# Substitutions in a nanobody directed at a HicB-like antitoxin

The target was a HicB-like antitoxin domain-containing protein from Limosilactobacillus, possibly a single domain of it: MDLVTYPAVLTTTENEYRIEFPDLPAANVVDQDLERAQLRARIGLALMIADRLSHFEPVPQPGTVALPDLATNQQEIAVTTDLDQY

The starting binder was a nanobody of 122 residues: QVQLVESGGGLVQAGGSLRLSCAASGRTEGIIVMAWFRRAPGKEREFVAAIRFYVGAPYYTDSVKGRFTISRDHAKNTVSLQMNSLRPEDTAVYYCAATEFNSHSGGFTESWGQGTRVTVSA

Predicted starting complex, target first:
């Protein structure tokens, strides 16, 4: 069980939730349902990291890219995923 | 803080086989992938194979697929590389590498061994 945690920015608009990873943009997700966005973000994060590990490619450290100044509709969240699942 | 020690290198004729082993010691509980790289004389170090340490999924560079097999013993924190149908171009120093996840820092680190020499004669 290898739990990894990366910072992300959750942006909330009227009909959309966006979760963006400064360190791993390829794992970014957009969804109309918050719980689904969070689930897809956990899965996408794990798959992105697993692919890099499988090829022995560098994995960006969490927090390497600084978070931007957050707008009023944005908040910092921590996304945790289990690498052993993938 | 993980130490990697390779063994099993040597001299072998083309068509022959060797089995390399790499033992990890120290703070090994964070190891998530182990890999083999090689450096031929006058060339840069190149990827050979990797294995996800928990799930056991292997990956290979194209030139060794079907000839080399990477395996791990999770209980002993070792990885092995079975090298069959060896060719003179497989001559190189073979290095073991590992990636660790550190739960305190939340980050990944790489460790490298000193290497073991493999010479394949025509």
């Amino acid at each position: 069980m290898d739990l990894v945690t990366y910072p992300a920015v959750l942006t909330t608009t009227e009909n959309e939730y966006r979760i963006e990873f400064p360190d791993l943009p390829a794992a970014n997700v957009v969804d109309q349902d918050l719980e689904r966005a969070q689930l897809r973000a956990r899965i996408g994060l794990a798959l992105m990291i697993a692919d890099r590990l499988s090829h022995f490619e560098p994995v960006p450290q969490p927090g390497t890219v600084a978070l931007p100044d957050l707008a009023t509709n944005q908040q910092e969240i921590a996304v945790t995923t289990d690498l052993d699942q993938y | 803080q993980v130490q990697l020690v390779e063994s099993g290198g040597g001299l072998v004729q083309a068509g022959g086989s060797l089995r390399l082993s790499c033992a990890a010691s120290g703070r090994t509980e964070g190891i998530i992938v182990m890999a083999w790289f090689r450096r031929a004389p006058g060339k840069e170090r190149e990827f050979v194979a990797a294995i996800r340490f928990y799930v056991g999924a292997p990956y290979y560079t194209d030139s060794v697929k079907g000839r080399f097999t990477i395996s791990r013993d999770h209980a002993k924190n070792t990885v092995s590389l079975q090298m069959n149908s060896l060719r003179p171009e497989d001559t190189a120093v073979y290095y073991c590498a590992a990636t660790e996840f550190n739960s305190h820092s939340g980050g990944f680190t790489e460790s490298w061994g000193q290497g073991t020499r493999v010479t394949v004669s025509a």

Residues are numbered sequentially along each chain, not by an antibody scheme. All structures and effects on binding were computed, and none was measured.

The site on the target comprised a helix carrying L53, S54 and H55, the following loop from F56 to P62, an N-terminal stretch running into the strand L3 to Y6, and a loop bearing L83 and D84. In the starting design, binder V33, A35, F37, F47, A97, T99, E110 and W112 surrounded target F56. CDR2 faced the target helix and the L83 loop, while CDR3 reached the strand and target V59 and Q61. Each mutant was made from, and compared with, the best design up to that point, called the reference.

## V55L

V55L, in CDR2, was predicted to be tolerated, with no clear change in affinity. Valine had only grazed target D84, whereas the longer leucine rested against it. Extra hydrocarbon beside a carboxylate probably offered little, and the starting design remained the reference.

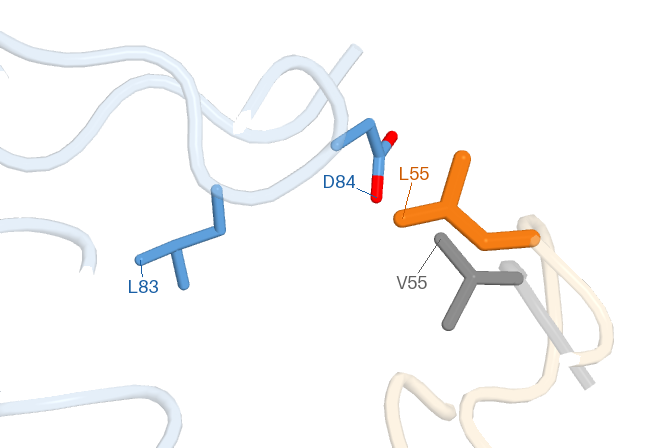
V55L beside target L83 and D84, with the old side chain in gray, the new one in orange and target residues in blue. Only one of the repeated predictions is pictured each time, with dashes for its possible hydrogen bonds; the text counts only contacts that most of the models share.

## Y59T and G107K

With Y59T in CDR2 and G107K in CDR3, predicted affinity increased greatly. Threonine kept the tyrosine's contacts with target S54 and H55 and added a hydrogen bond to the S54 backbone. Lysine, like glycine, lay at the fringe of target Q61, against which binder F108 now settled. A short hydroxyl side chain may have suited the end of the helix, although the two contributions were not separated. Both substitutions were carried forward.

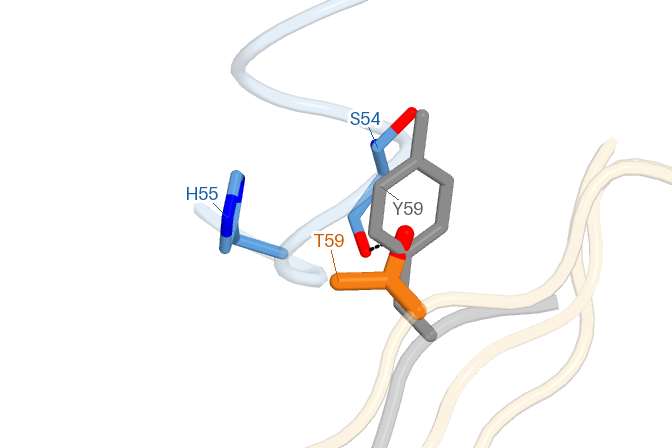
Y59T with target S54 and H55.

## F108M

The CDR3 substitution F108M was expected to hurt binding. Phenylalanine had lain against target V59, Q61 and L83, with a backbone hydrogen bond to Q61, but methionine retained only the V59 contact. Binder F101 gained contacts with target D2 and L83, apparently too little to compensate for the broad, rigid ring. F108 was kept.

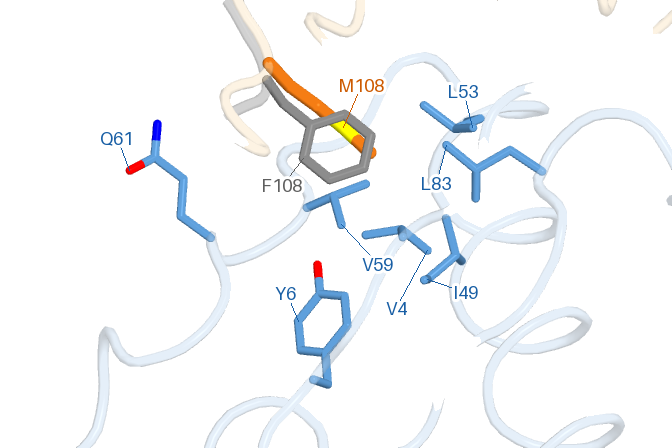
F108M among target V4, Y6, I49, L53, V59, Q61 and L83.

## A98Y and E110I

The mutant combining A98Y and E110I in CDR3 was far less likely to bind, by the model. In the reference, binder E110 lay against target F56 and A98 just reached it. The mutant could not be placed reliably on the target, so its contacts were unknown. Disruption of the pocket around F56 was plausible but could not be assigned to either substitution, and neither was retained.

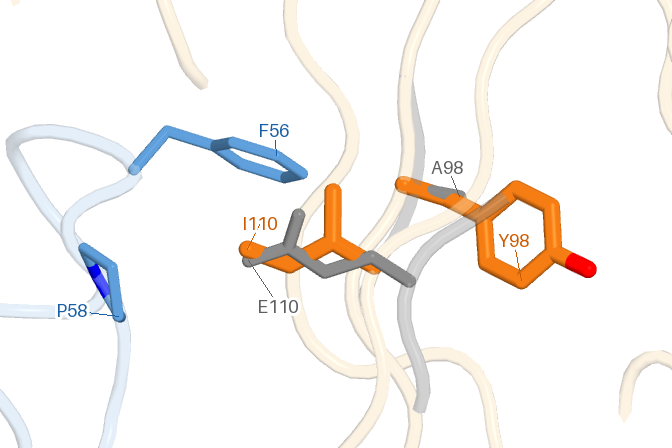
A98Y and E110I near target F56 and P58, with the mutant superimposed on the reference pose.

## Y54R

Y54R, in CDR2, was predicted to be highly advantageous. Tyrosine had leaned on target D84, whereas arginine formed a salt bridge with target D2. Nearby, binder R52 exchanged its contact with target A50 and its hydrogen bond to the L83 backbone for salt bridges with D2 and D84, and binder I32 gained contact with target L83. The benefit probably came from matching this acidic patch with positive charge. This mutant became the reference.

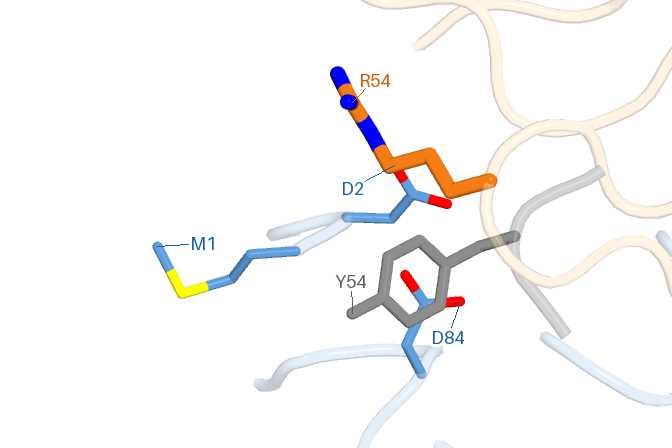
Y54R with target M1, D2 and D84.

## F101Y

F101Y, in CDR3, was expected to help. Phenylalanine had contacted target V4, while tyrosine covered both L3 and V4 and hydrogen-bonded to the backbone of T5. It thus seemed to satisfy a polar group on the strand without giving up aromatic packing. Binder F47 also gained contact with target H55, although binder K107 lost its interactions with target Q61 and P62. The substitution was carried forward.

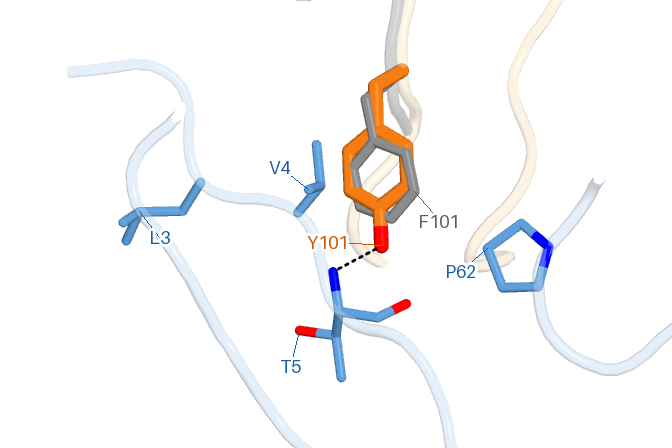
F101Y alongside target L3, V4, T5 and P62.

## I32L

Predicted affinity was essentially unchanged by I32L in CDR1. Leucine met target D2, L53 and L83 just as isoleucine had, and binder F108 picked up a contact with target I49. The position appeared to accept either branching pattern at this size, and the reference kept I32.

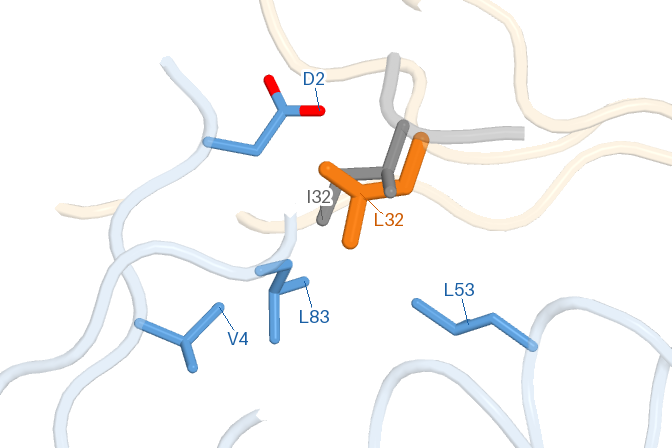
I32L among target D2, V4, L53 and L83.

## R52H and Y101V

Together, R52H in CDR2 and Y101V in CDR3 were predicted to be severely damaging. Histidine, shorter than arginine and mostly uncharged, lost the salt bridges to target D2 and D84. Valine touched target D2 but gave up the tyrosine's hold on L3, V4 and T5. A new salt bridge from binder R54 to target D84 did not make up the difference. Either substitution could have been responsible, and both were discarded.

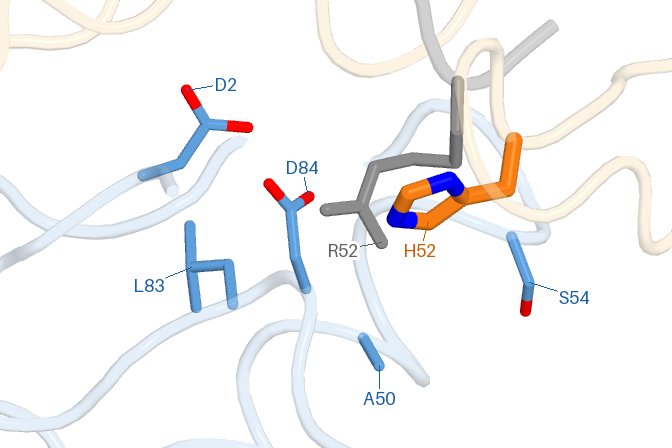
R52H with target D2, A50, S54, L83 and D84.

## K107S

Predicted affinity decreased with K107S in CDR3. Lysine and serine both made only marginal contact with target Q61, so the local contacts did not explain the result. Elsewhere, binder I32 lost contact with target L53, and binder Y101 with target L3. An indirect effect of charge or loop conformation was possible, and K107 stayed.

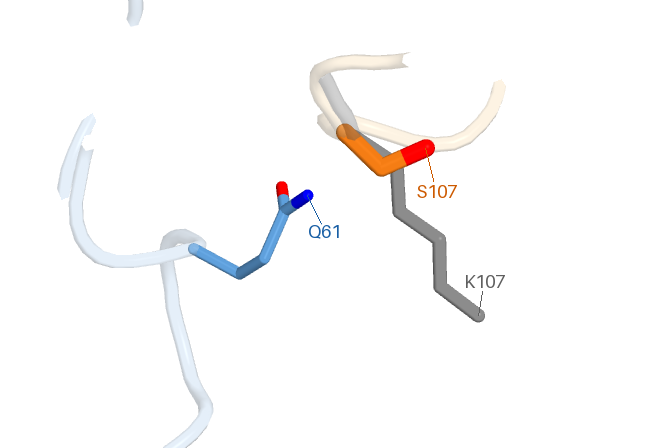
K107S next to target Q61.

## V33A and V55L

Pairing V33A in CDR1 with V55L in CDR2 was expected to hurt greatly. Binder V33 had fitted against target L53 and F56, which alanine scarcely reached. Binder residue 55 shifted from target D84 to Q85 and Y86, and binder R52 lost its salt bridge to target D2. Since V55L had been tolerated alone, lost hydrophobic packing at position 33 was the likelier cause, though that earlier comparison used a different background. The reference was unchanged.

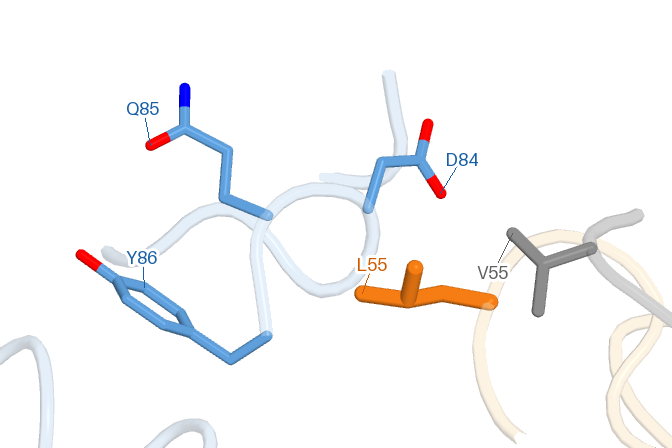
V55L near target D84, Q85 and Y86, with the reference binder superimposed on the mutant pose.

## G106Y

G106Y, in CDR3, was predicted to be tolerated but brought no clear gain. Glycine had been at the edge of target Q61 and P62, and tyrosine lay against T5 and P62. The added contact may have been offset by the loss of glycine's backbone freedom. The substitution was not adopted.

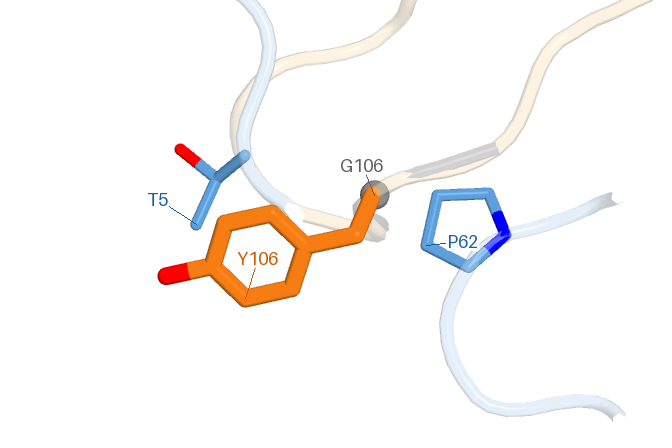
G106Y with target T5 and P62.

## Y101I and F108Y

The CDR3 pair Y101I and F108Y made the nanobody much less likely to bind, by the model. Isoleucine kept contact with target V4 but lost L3 and the hydrogen bond to T5. Binder Y108 hydrogen-bonded to target Y6 and still engaged V59 and Q61, but no longer lay against V4 or P62. The salt bridge from binder R52 to target D2 also disappeared. Poorer coverage of the strand may have outweighed the new polar contacts, and the pair was dropped without either effect being isolated.

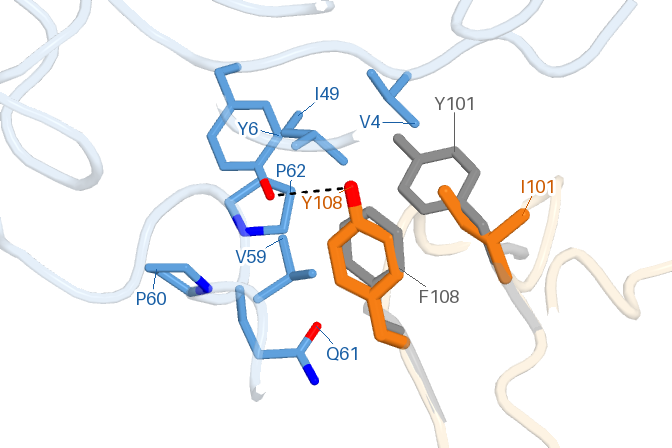
Y101I and F108Y among target V4, Y6, V59, Q61 and P62.

## R52G and Y101F

Predicted affinity decreased sharply with R52G in CDR2 and Y101F in CDR3. Glycine made no lasting contact where arginine had bridged target D2 and D84. Phenylalanine lay against target D2, L3 and V4 but lacked the hydrogen bond to T5. The earlier difference between phenylalanine and tyrosine had been more moderate, which suggested that removing R52 carried its own cost. Neither change was kept.

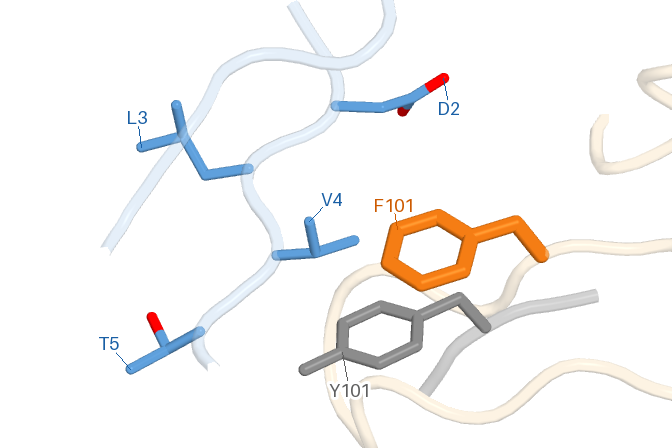
Y101F alongside target D2, L3, V4 and T5.

## Y101V

On its own, Y101V was predicted to be highly damaging. Valine only brushed target V4, losing the ring's packing and the hydrogen bond to the T5 backbone. Binder R52 also lost its salt bridges with target D2 and D84, suggesting that the tyrosine helped to position neighbouring parts of the interface. This change alone could therefore have accounted for the result with R52H and Y101V. Y101 was retained.

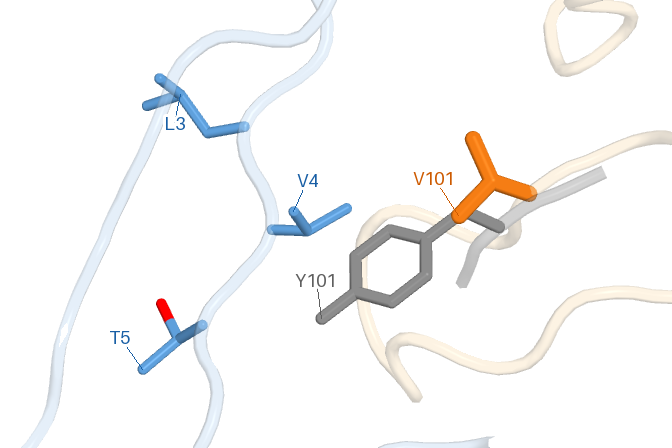
Y101V beside target L3, V4 and T5.

## E110W

E110W, in CDR3, caused a large decrease in predicted affinity. Tryptophan rested against target F56 as glutamate had, but binder V33 and F47 both lost contact with that ring. New contacts from CDR2 to target A50, S54 and Y86 suggested that the bulky indole had shifted the binder and opened the pocket. The reference kept E110.

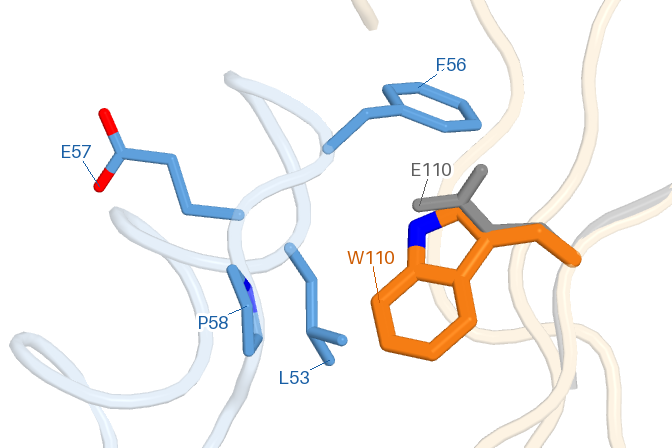
E110W near target L53, F56, E57 and P58, with the reference binder superimposed on the mutant pose.

## T59Y and Y101V

Restoring the CDR2 tyrosine by T59Y, together with Y101V, was expected to hurt substantially. Binder Y59 contacted target S54 and H55 and hydrogen-bonded to H55, replacing threonine's bond to the S54 backbone. Binder V101 touched only target D2, and binder R52 again lost its salt bridges. Because Y101V alone had a large effect, this discarded mutant revealed little about position 59.

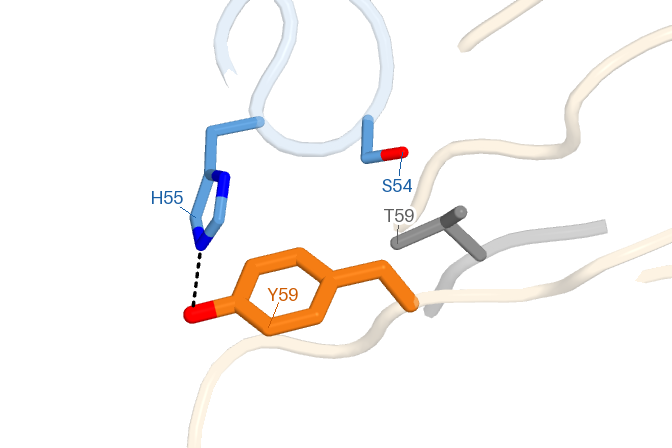
T59Y with target S54 and H55.

## I32F and V33A

With I32F and V33A in CDR1, binding was far less likely, by the model. Phenylalanine kept contact with target L53 but traded D2 and L83 for A50, while alanine only skimmed L53, S54 and F56. Binder F47 lost target H55 and F56, and binder R52 lost its bridge to target D2. Enlarging one side chain while shrinking its neighbour seemed to reseat the binder on the helix. The pair was not carried forward.

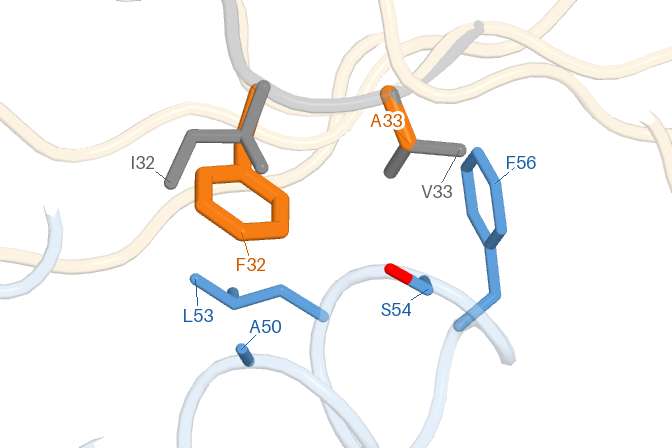
I32F and V33A near target A50, L53, S54 and F56, with the reference binder superimposed on the mutant pose.

## F108M in the R54 and Y101 background

In this background, F108M was predicted to be severely damaging. Phenylalanine had spanned target V4, Y6, V59 and P62, whereas methionine kept only the V59 contact and the backbone hydrogen bond to Q61. Binder I32 also lost contact with target L83. As before, a flexible chain seemed unable to replace the ring, and F108 was retained.

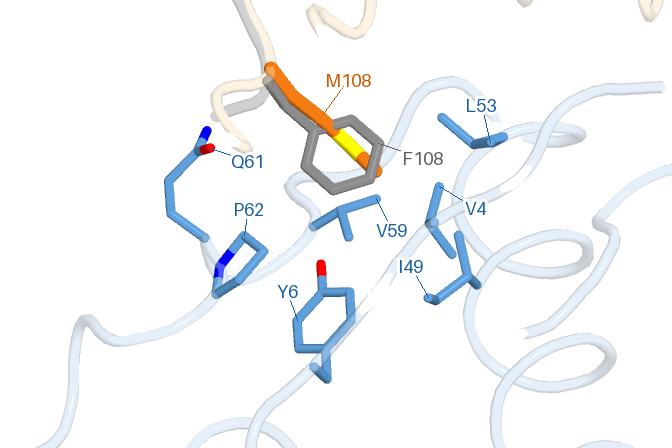
F108M among target V4, Y6, I49, L53, V59, Q61 and P62.

## The design with Y54R, Y59T, F101Y and G107K

The best design overall carried Y54R, Y59T, F101Y and G107K. It was far more likely to bind than the starting nanobody, by the model, and its interface was predicted with confidence.

Its sequence was: QVQLVESGGGLVQAGGSLRLSCAASGRTEGIIVMAWFRRAPGKEREFVAAIRFRVGAPTYTDSVKGRFTISRDHAKNTVSLQMNSLRPEDTAVYYCAATEYNSHSGKFTESWGQGTRVTVSA

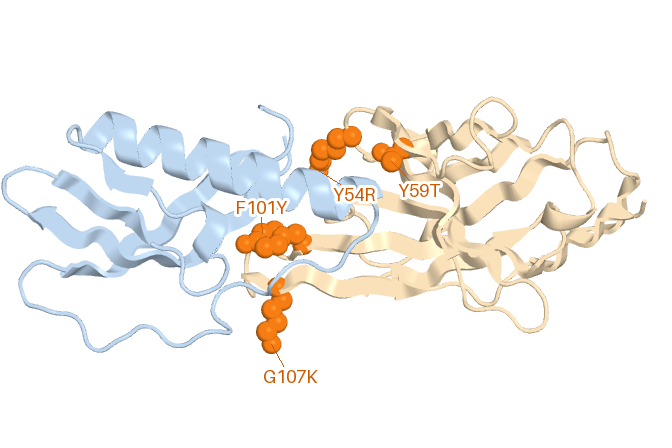
The final complex, with the target in pale blue, the binder in pale orange and the side chains that differ from the start as orange spheres.

The predictions favored an intact pocket around target F56, lined by binder V33, A35, F37, F47, A97, T99, E110 and W112. Beside it, they favored arginines at binder positions 52 and 54, facing target D2 and D84, and isoleucine or leucine at 32, against target L53 and L83. In CDR3, tyrosine at 101 supplied both a ring and a hydrogen bond for the target strand, while phenylalanine at 108 spanned the strand and the V59 loop. Binder T59 and K107 were favored as a pair, and lysine was preferred to serine despite little direct contact.

Extra bulk at binder positions 55 and 106 brought no predicted gain. The changes to avoid, by the model, were valine at 101, methionine at 108 and tryptophan at 110. Shrinking V33 and replacing R52 also appeared unfavorable, although both were tested only alongside other substitutions.